A site made largely of loops poses a mixed chemical problem: a binder must satisfy exposed backbone groups and charged side chains while covering the nonpolar patches between them. Here the site lay on a cupin from Saccharolobus, and the binder was a helical miniprotein of 92 residues.

Target sequence: MEYYLDNVENIKIEPVTIKGSHNAFIQWLVTKEIGSNKYAVRHFIIKPKGIIAHHKHKYSETLFIIKGTGRVCINGITKEVNKGDFVFINSNIPHQLRNDGTEDFEFICVISYEDDMNIVPIDVPCEQR

Starting binder: NLSKKEKERQIKKIKEKIKELIKKEFEEFKGLEDDEEFEEEYIEEAAEAILSYLKGYGINLENLSEEQLEEIIDNFGENLADYYEYIKEKKQ

Structure prediction before any mutation:
């Protein structure tokens, strides 16, 4: 396959699988299935009151916010992010994402393929009090 | 060839196990008014979503133990109710 061109309207929307997550959905856009052996590109949709639960993993990721406003907690520190913001989360840094607003929060996410793709849920609150 | 046929057989076997586990979780949140056709559609859609998860993260299905698959499905269980409502809304 020399190239792949599609639209998110044609891509299956699936639940986020990280334990403790709610009202969070994912679309797999670019993966090994189409020949991308070094990285994957995903589209995330977090509905109002939705959360991608606190977790960590060996692979790094970069988020690019395309819609709405969200709260990103990284290593205990929470920041508000808006359309046009981008965030790099390095290997094994704990993080959580949530949508405290009333509109969908959406971002593109690029992850590296590593020898260990395991996701480690973290049962303690991400935000420091 | 033989390798291709073996891979297809493994995927089919894994998908059937995934459907079995999803069906167990589905009984915990399905509506009284839901019919058998919608149940089959939901289970099929959810199983394909889990297969997409395995493929997206590059998980080798040949090395996937039944215990690992059950753990993956258990983690999905918390978001399966949200997915059920999502699919239900799309049908309307």
């Amino acid at each position: 396959m020399e190239y792949y061109l599609d639209n998110v309207e044609n891509i299956k929307i699936e639940p986020v699988t990280i334990k403790g997550s709610h009202n969070a959905f994912i679309q797999w856009l670019v993966t090994k299935e189409i020949g991308s052996n070094k990285y994957a590109v995903r589209h995330f949709i977090i509905k109002p009151k939705g959360i991608i639960a606190h977790h960590k993993h060996k692979y790094s990721e970069t988020l690019f916010i395309i819609k709405g406003t969200g709260r990103v907690c990284i290593n205990g520190i929470t920041k508000e992010v808006n359309k046009g913001d981008f965030v790099f989360i390095n290997s094994n840094i704990p993080h959580q994402l949530r949508n405290d607003g009333t509109e969908d929060f959406e971002f593109i996410c690029v992850i590296s393929y590593e020898d260990d793709m395991n996701i480690v849920p973290i049962d303690v609150p991400c935000e420091q009090r | 060839n033989l390798s291709k046929k073996e891979k297809e057989r493994q995927i089919k076997k894994i998908k059937e196990k995934i459907k079995e586990l999803i069906k167990k979780e589905f009984e915990e949140f399905k509506g009284l008014e839901d019919d058998e056709e919608f149940e089959e559609e939901y289970i099929e859609e959810a199983a394909e979503a889990i297969l997409s998860y395995l493929k997206g993260y590059g998980i080798n299905l040949e090395n996937l133990s039944e215990e690992q698959l059950e753990e993956i499905i258990d983690n999905f269980g918390e978001n399966l109710a949200d997915y059920y409502e999502y699919i239900k809304e799309k049908k309307q």

All structures and binding outcomes below were computed, and none was measured. Each round edited the parent, the best design up to that point.

## Round 1

With Glu45→Ser, Tyr57→Arg, Asp74→Ser and Asp82→Gln in place, the target was predicted to be engaged far less well than by the parent. Binder Tyr57 had rested against target Trp28, Tyr59 and Ile119 and hydrogen-bonded to Arg42, so arginine may have brought like charges together. Binder Glu45 had formed a salt bridge with target Lys12, which serine could not replace. The variant had no reliable placement, and no single edit could be blamed.

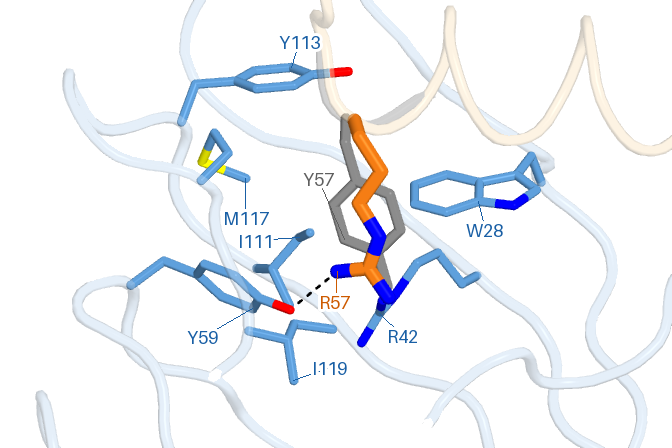
Tyr57→Arg near target Trp28, Arg42 and Tyr59, with the old side chain gray, the new one orange and target residues blue. In every panel, a dashed line is a polar contact in that particular model; the discussion ignores those that don't recur across predictions.

## Round 2

Once Glu39→Ser, Tyr53→Phe, Asn79→Ala and Asp82→Tyr were engineered in, the binder was modelled as a far looser partner. The parent's Asn79 and Asp82 had hydrogen-bonded to the target backbone at Val16 and Asn23, respectively. Alanine lacked the necessary polar group, and tyrosine may have crowded the loop, but the new complex was too uncertain to confirm this.

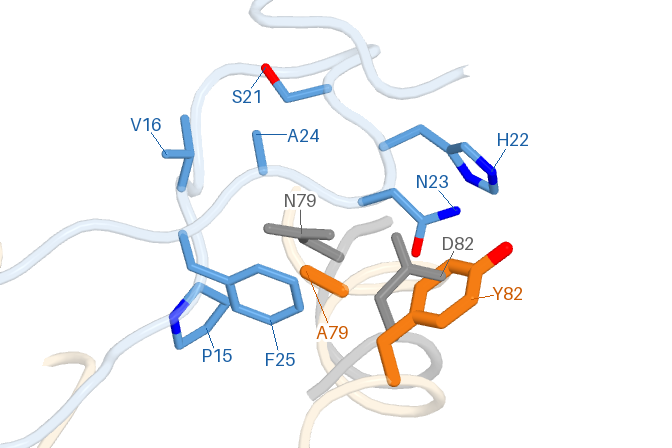
Asn79→Ala and Asp82→Tyr near target Val16, His22 and Asn23.

## Round 3

Introducing Tyr83→Met and Tyr86→Ile lowered the predicted affinity. Binder Tyr83 had covered target Glu14 and Pro15 and hydrogen-bonded to Lys12 and the Ile13 backbone, while binder Tyr86 lay against target Ile13 and Phe25. No dependable arrangement emerged, but the aliphatic replacements probably made poor substitutes for flat rings with polar tips.

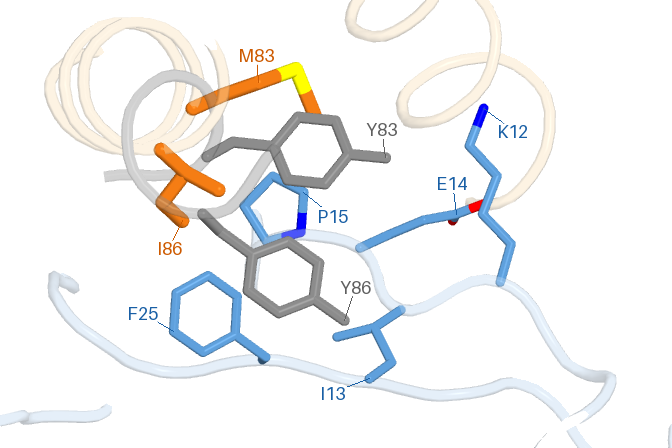
Tyr83→Met and Tyr86→Ile beside target Ile13, Pro15 and Phe25.

## Round 4

When Glu78→Arg and Asp82→Gly were introduced, the computed complex was far weaker, and its geometry uncertain. Binder Glu78 had only grazed the target loop from Gly20 to His22. Arginine might have been repelled by nearby target Lys19, while glycine removed the side chain that met target Asn23 and may have loosened the binder's third helix.

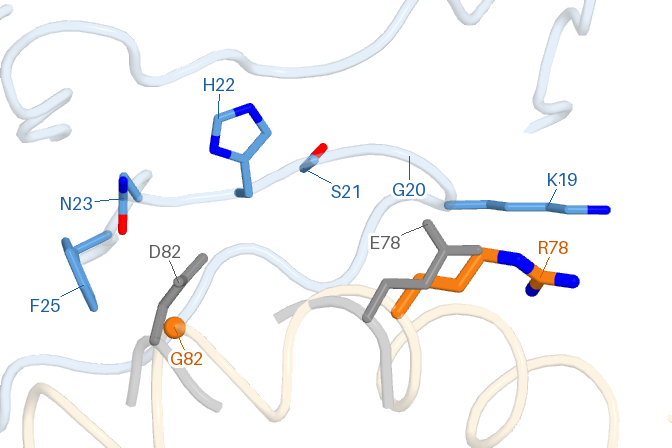
Glu78→Arg and Asp82→Gly along the target loop from Lys19 to Asn23.

## Round 5

With Asn79→Tyr and Tyr83→Met in place, predicted engagement was worse than the parent's. Binder Tyr79 spread over target Pro15, Val16 and Thr17 but gave up the bond to the Val16 backbone. Binder Met83 touched only target Pro15, with none of tyrosine's hydrogen bonds. The added packing, even with a new salt bridge from binder Glu78 to target Lys19, apparently did not repay these losses.

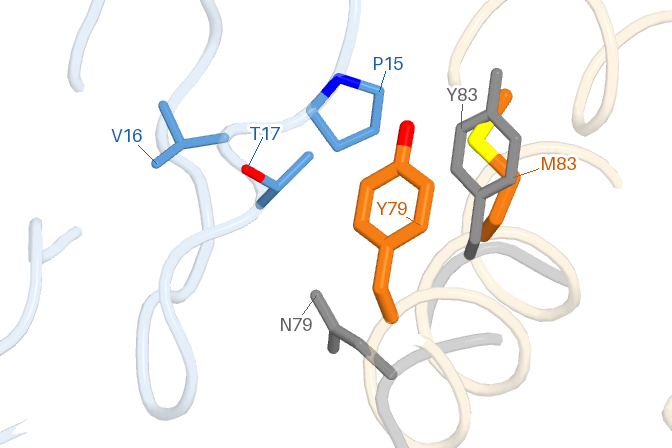
Asn79→Tyr and Tyr83→Met near target Pro15, Val16 and Thr17, with the old binder laid onto the new pose.

## Round 6

Engineering in Tyr42→Phe and Tyr53→His made the binder a tighter predicted partner. Binder Tyr53 had simply leaned on target Thr17, whereas the smaller histidine, whose ring nitrogens can donate or accept hydrogen bonds, bonded to it. Elsewhere, binder Asp74 gained a salt bridge to target Lys19, and binder Tyr83 reached target Phe25. Binder position 42 made no lasting target contact, so histidine was the likelier cause, though it was not tested alone. Both edits were carried forward.

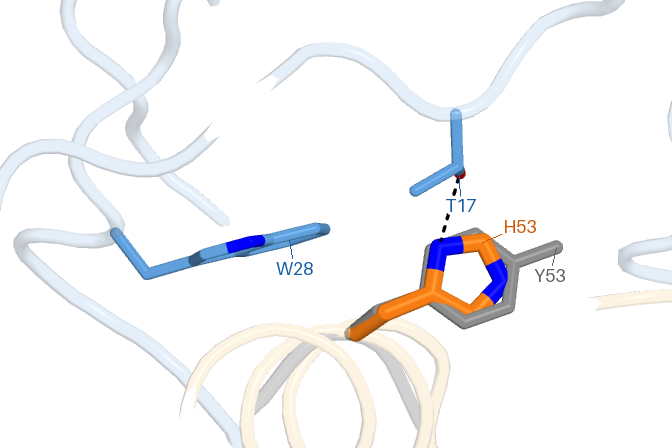
Tyr53→His beside target Thr17 and Trp28.

## Round 7

Introducing Asn75→Tyr and Tyr83→Ile sharply lowered the computed affinity. The parent's Asn75 had contacted target Lys19, and its Tyr83 had bonded to the target's Ile13 backbone while covering Glu14, Pro15 and Phe25. Isoleucine could not supply that bond and probably covered less, although the variant could not be placed with confidence.

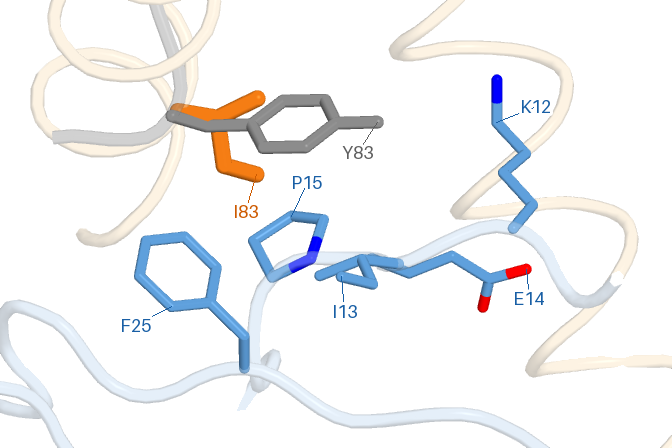
Tyr83→Ile near target Ile13, Pro15 and Phe25, with the variant laid onto the earlier design's pose.

## Round 8

When Ala49→Glu and His53→Leu were introduced, the modelled complex was far weaker and had no trustworthy geometry. Binder Ala49 had sat against target Glu14 and Pro15, where glutamate would plausibly meet both crowding and repulsion. Leucine also removed the ring that had hydrogen-bonded to target Thr17.

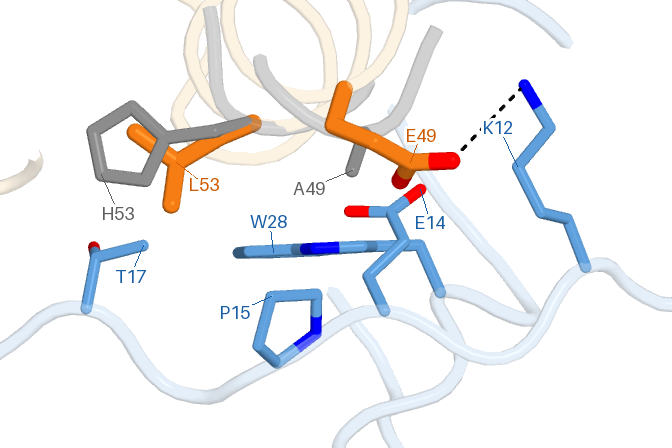
Ala49→Glu and His53→Leu near target Glu14, Pro15 and Thr17.

## Round 9

With Phe26→Leu, Phe29→Arg, Phe76→Ser and Asp82→Ser in place, the target was predicted to be engaged far better than by the parent. Binder Ser76 kept contact with target Thr17 but released Pro15, and binder Ser82 preserved the bond to the target's Asn23 backbone without a charge. Binder positions 26 and 29 lay outside the interface.

Binder His53 now also met target Ile26, hydrogen-bonded to Trp28 and made a backbone hydrogen bond with Glu14, although the salt bridge to target Lys19 disappeared. Removing the bulky binder Phe76 may have let the histidine settle closer, but the contributions could not be separated. All four edits were carried forward.

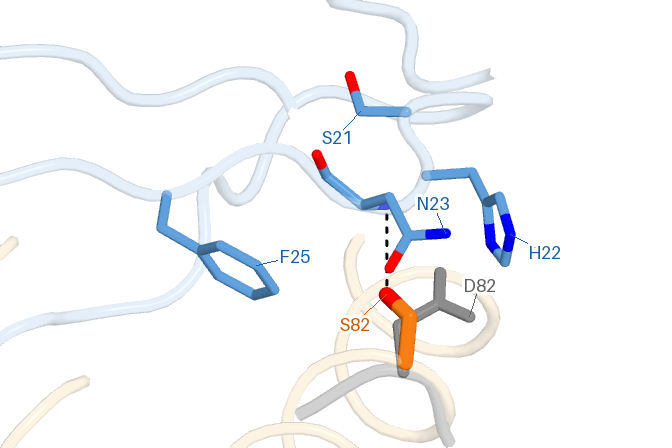
Asp82→Ser beside target His22, Asn23 and Phe25.

## Round 10

Once Ala49→Arg, Asn75→Leu, Glu78→Ser and Ser82→Leu were engineered in, the binder was expected to be a far looser partner. Binder Ala49 had fitted against target Lys12 and Glu14, perhaps too closely to admit arginine, and leucine lacked the hydroxyl that binder Ser82 offered target Asn23. The new contacts could not be reliably assigned.

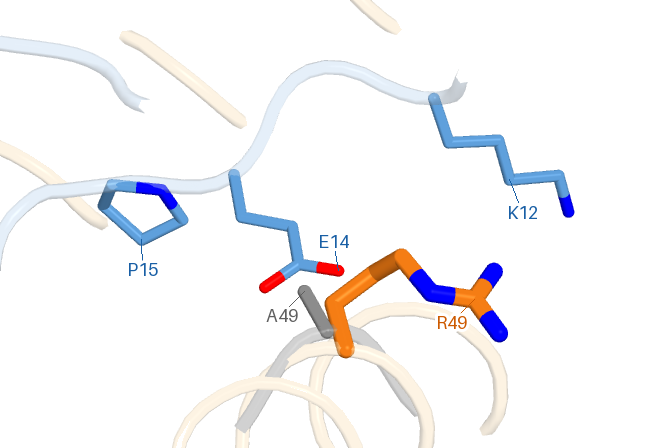
Ala49→Arg near target Lys12, Glu14 and Pro15.

## Round 11

Introducing Ala49→Asp, Ser76→Ala, Ser82→Thr and Tyr83→Phe greatly reduced the predicted affinity. Aspartate put an acid at a position facing target Glu14, and phenylalanine lacked the hydroxyl that had bonded to the target's Ile13 backbone. Either could have mattered, as could the subtler changes opposite target Thr17 and Asn23; no credible structure was available to decide.

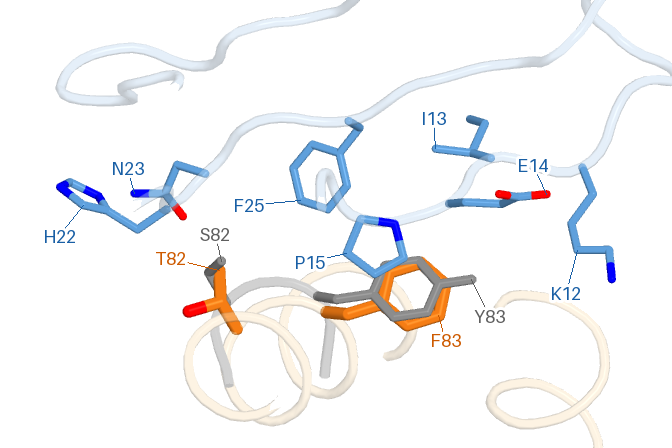
Tyr83→Phe and Ser82→Thr near target Ile13, Asn23 and Phe25.

## Round 12

When Tyr57→Ala and Ser82→Gln were introduced, the computed complex was far weaker. Binder Tyr57 had nestled among target Trp28, Tyr59, Ile111 and Ile119 and bonded to Arg42. Alanine scarcely reached this patch, probably leaving a gap. The longer binder Gln82 bonded to target His22 instead of the Asn23 backbone, and binder His53 lost its packing against target Thr17 and Ile26.

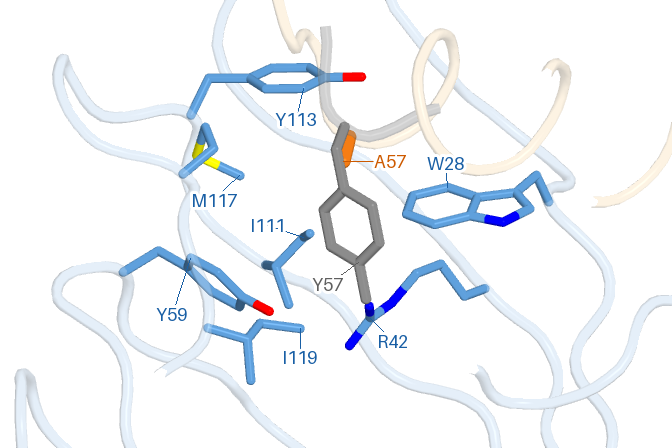
Tyr57→Ala among target Trp28, Arg42, Tyr59, Ile111 and Ile119.

## Round 13

With Glu45→Gln and His53→Trp in place, modelled engagement was far worse than the parent's. Binder Glu45 had by now only brushed target Lys12, and glutamine made no persistent contact. Tryptophan kept a bond to target Thr17 and extended over Val16 and Ile18, but lost the bonds with Glu14 and Trp28. Polar fit seemed to matter more here than the area covered.

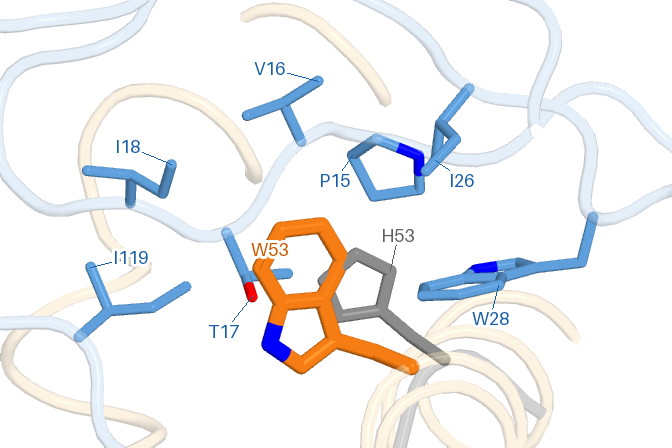
His53→Trp among target Val16, Thr17, Ile18, Ile26 and Trp28.

## Round 14

Engineering in His53→Tyr and Ser76→Phe, both returns to starting residues, gave a far looser predicted partner. Binder Phe76 regained target Pro15, but binder Tyr53 merely rested on target Thr17, without histidine's hydrogen bonds. Binder Tyr57 also lost target Ile111, suggesting that the larger rings held the surfaces apart.

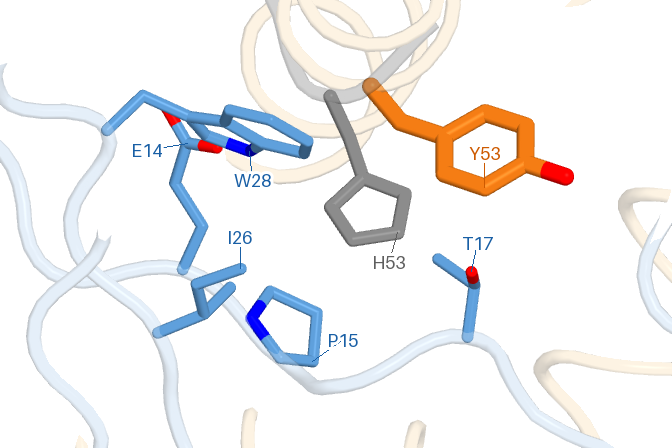
His53→Tyr near target Glu14, Thr17, Ile26 and Trp28.

## Round 15

Introducing His53→Tyr and Ser82→Asp lowered the computed affinity steeply. Binder Asp82 kept the bond to the target's Asn23 backbone and added one to His22, but binder Asn79 lost contacts with target Ser21 and His22. Tyrosine again reached only target Thr17, even with binder Ser76 retained. This pointed to the loss of histidine as a cost shared with the previous round, without isolating it.

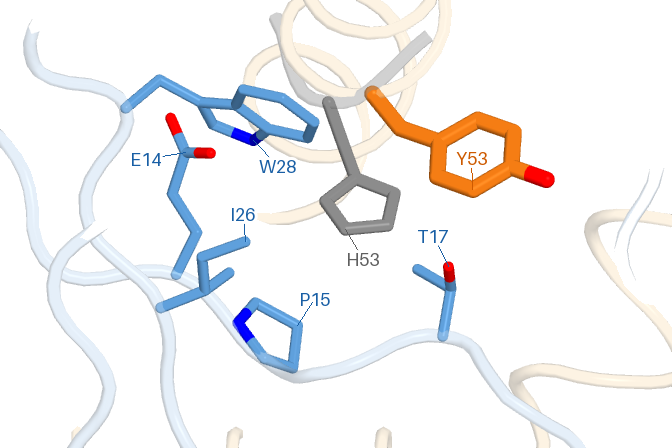
His53→Tyr beside target Pro15, Thr17 and Trp28.

## Round 16

When Ala49→Leu and Glu78→Leu were introduced, the predicted complex was far weaker. Binder Leu49 lay on target Glu14 and Pro15 instead of Lys12 and Glu14, and binder Leu78 lost the contact with target His22. The whole binder shifted, breaking the bonds from its His53 to target Glu14 and Trp28. Even uncharged bulk at position 49 may have been enough to displace it.

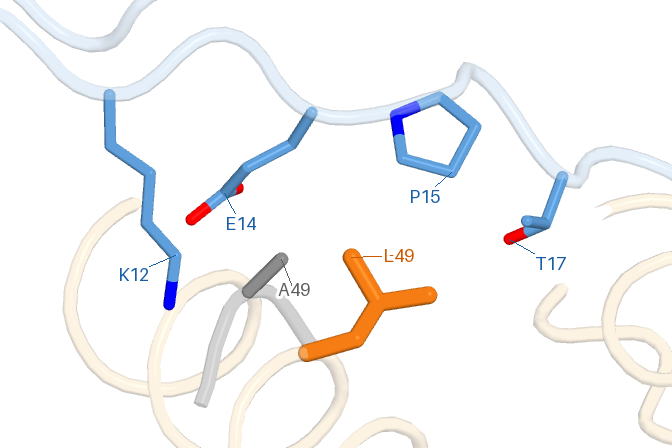
Ala49→Leu near target Lys12, Glu14 and Pro15.

## Round 17

With Ile50→Asp, Glu78→Trp, Asn79→Asp and Tyr83→Glu in place, the target was predicted to be engaged far less well than by the parent. Binder Asn79 had bonded to the target backbone at Val16, Asn23 and Ala24. Aspartate, which lacks the amide's hydrogen-bond donor, kept none of these bonds, and binder Glu83 retained only target Pro15. The binder moved, bringing its Trp78 onto target Thr17, which binder Asp50 only skimmed. The added acids probably suited this backbone-rich surface poorly.

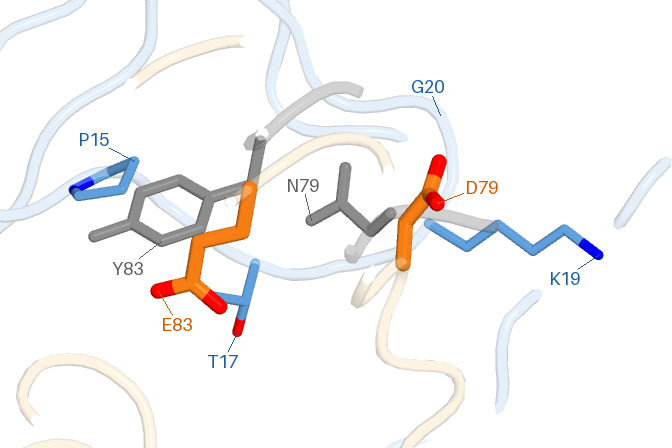
Asn79→Asp and Tyr83→Glu near target Pro15, Thr17 and Lys19, with the old binder laid onto the new pose.

## The resulting interface

The best design came from round 9 and was predicted to bind far better than the start, with a confidently modelled interface. It carried Phe26→Leu, Phe29→Arg, Tyr42→Phe, Tyr53→His, Phe76→Ser and Asp82→Ser.

Final binder: NLSKKEKERQIKKIKEKIKELIKKELEERKGLEDDEEFEEEFIEEAAEAILSHLKGYGINLENLSEEQLEEIIDNSGENLASYYEYIKEKKQ

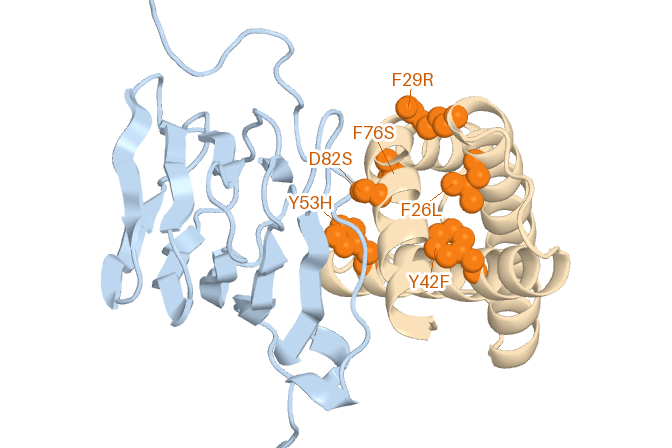
The whole final complex, with the target pale blue, the binder pale orange and side chains that differ from the start as orange spheres.

Because edits always came in groups, each positional preference remained an inference. On the binder's second helix, the predictions favored a small alanine at 49 against target Lys12 and Glu14, a compact, hydrogen-bonding histidine at 53 between target Thr17 and Trp28, and tyrosine at 57 to fill the nonpolar patch beside target Arg42.

On the third helix, they favored asparagine at 79 to bond to the target backbone, small polar serines at 76 and 82, and tyrosines at 83 and 86 over target Ile13 and Phe25. They disfavored bulk or charge at binder position 49, larger or nonpolar replacements for His53, removal of the tyrosines at 57, 83 and 86, and extra packing bought at the expense of hydrogen bonds to the target's loops.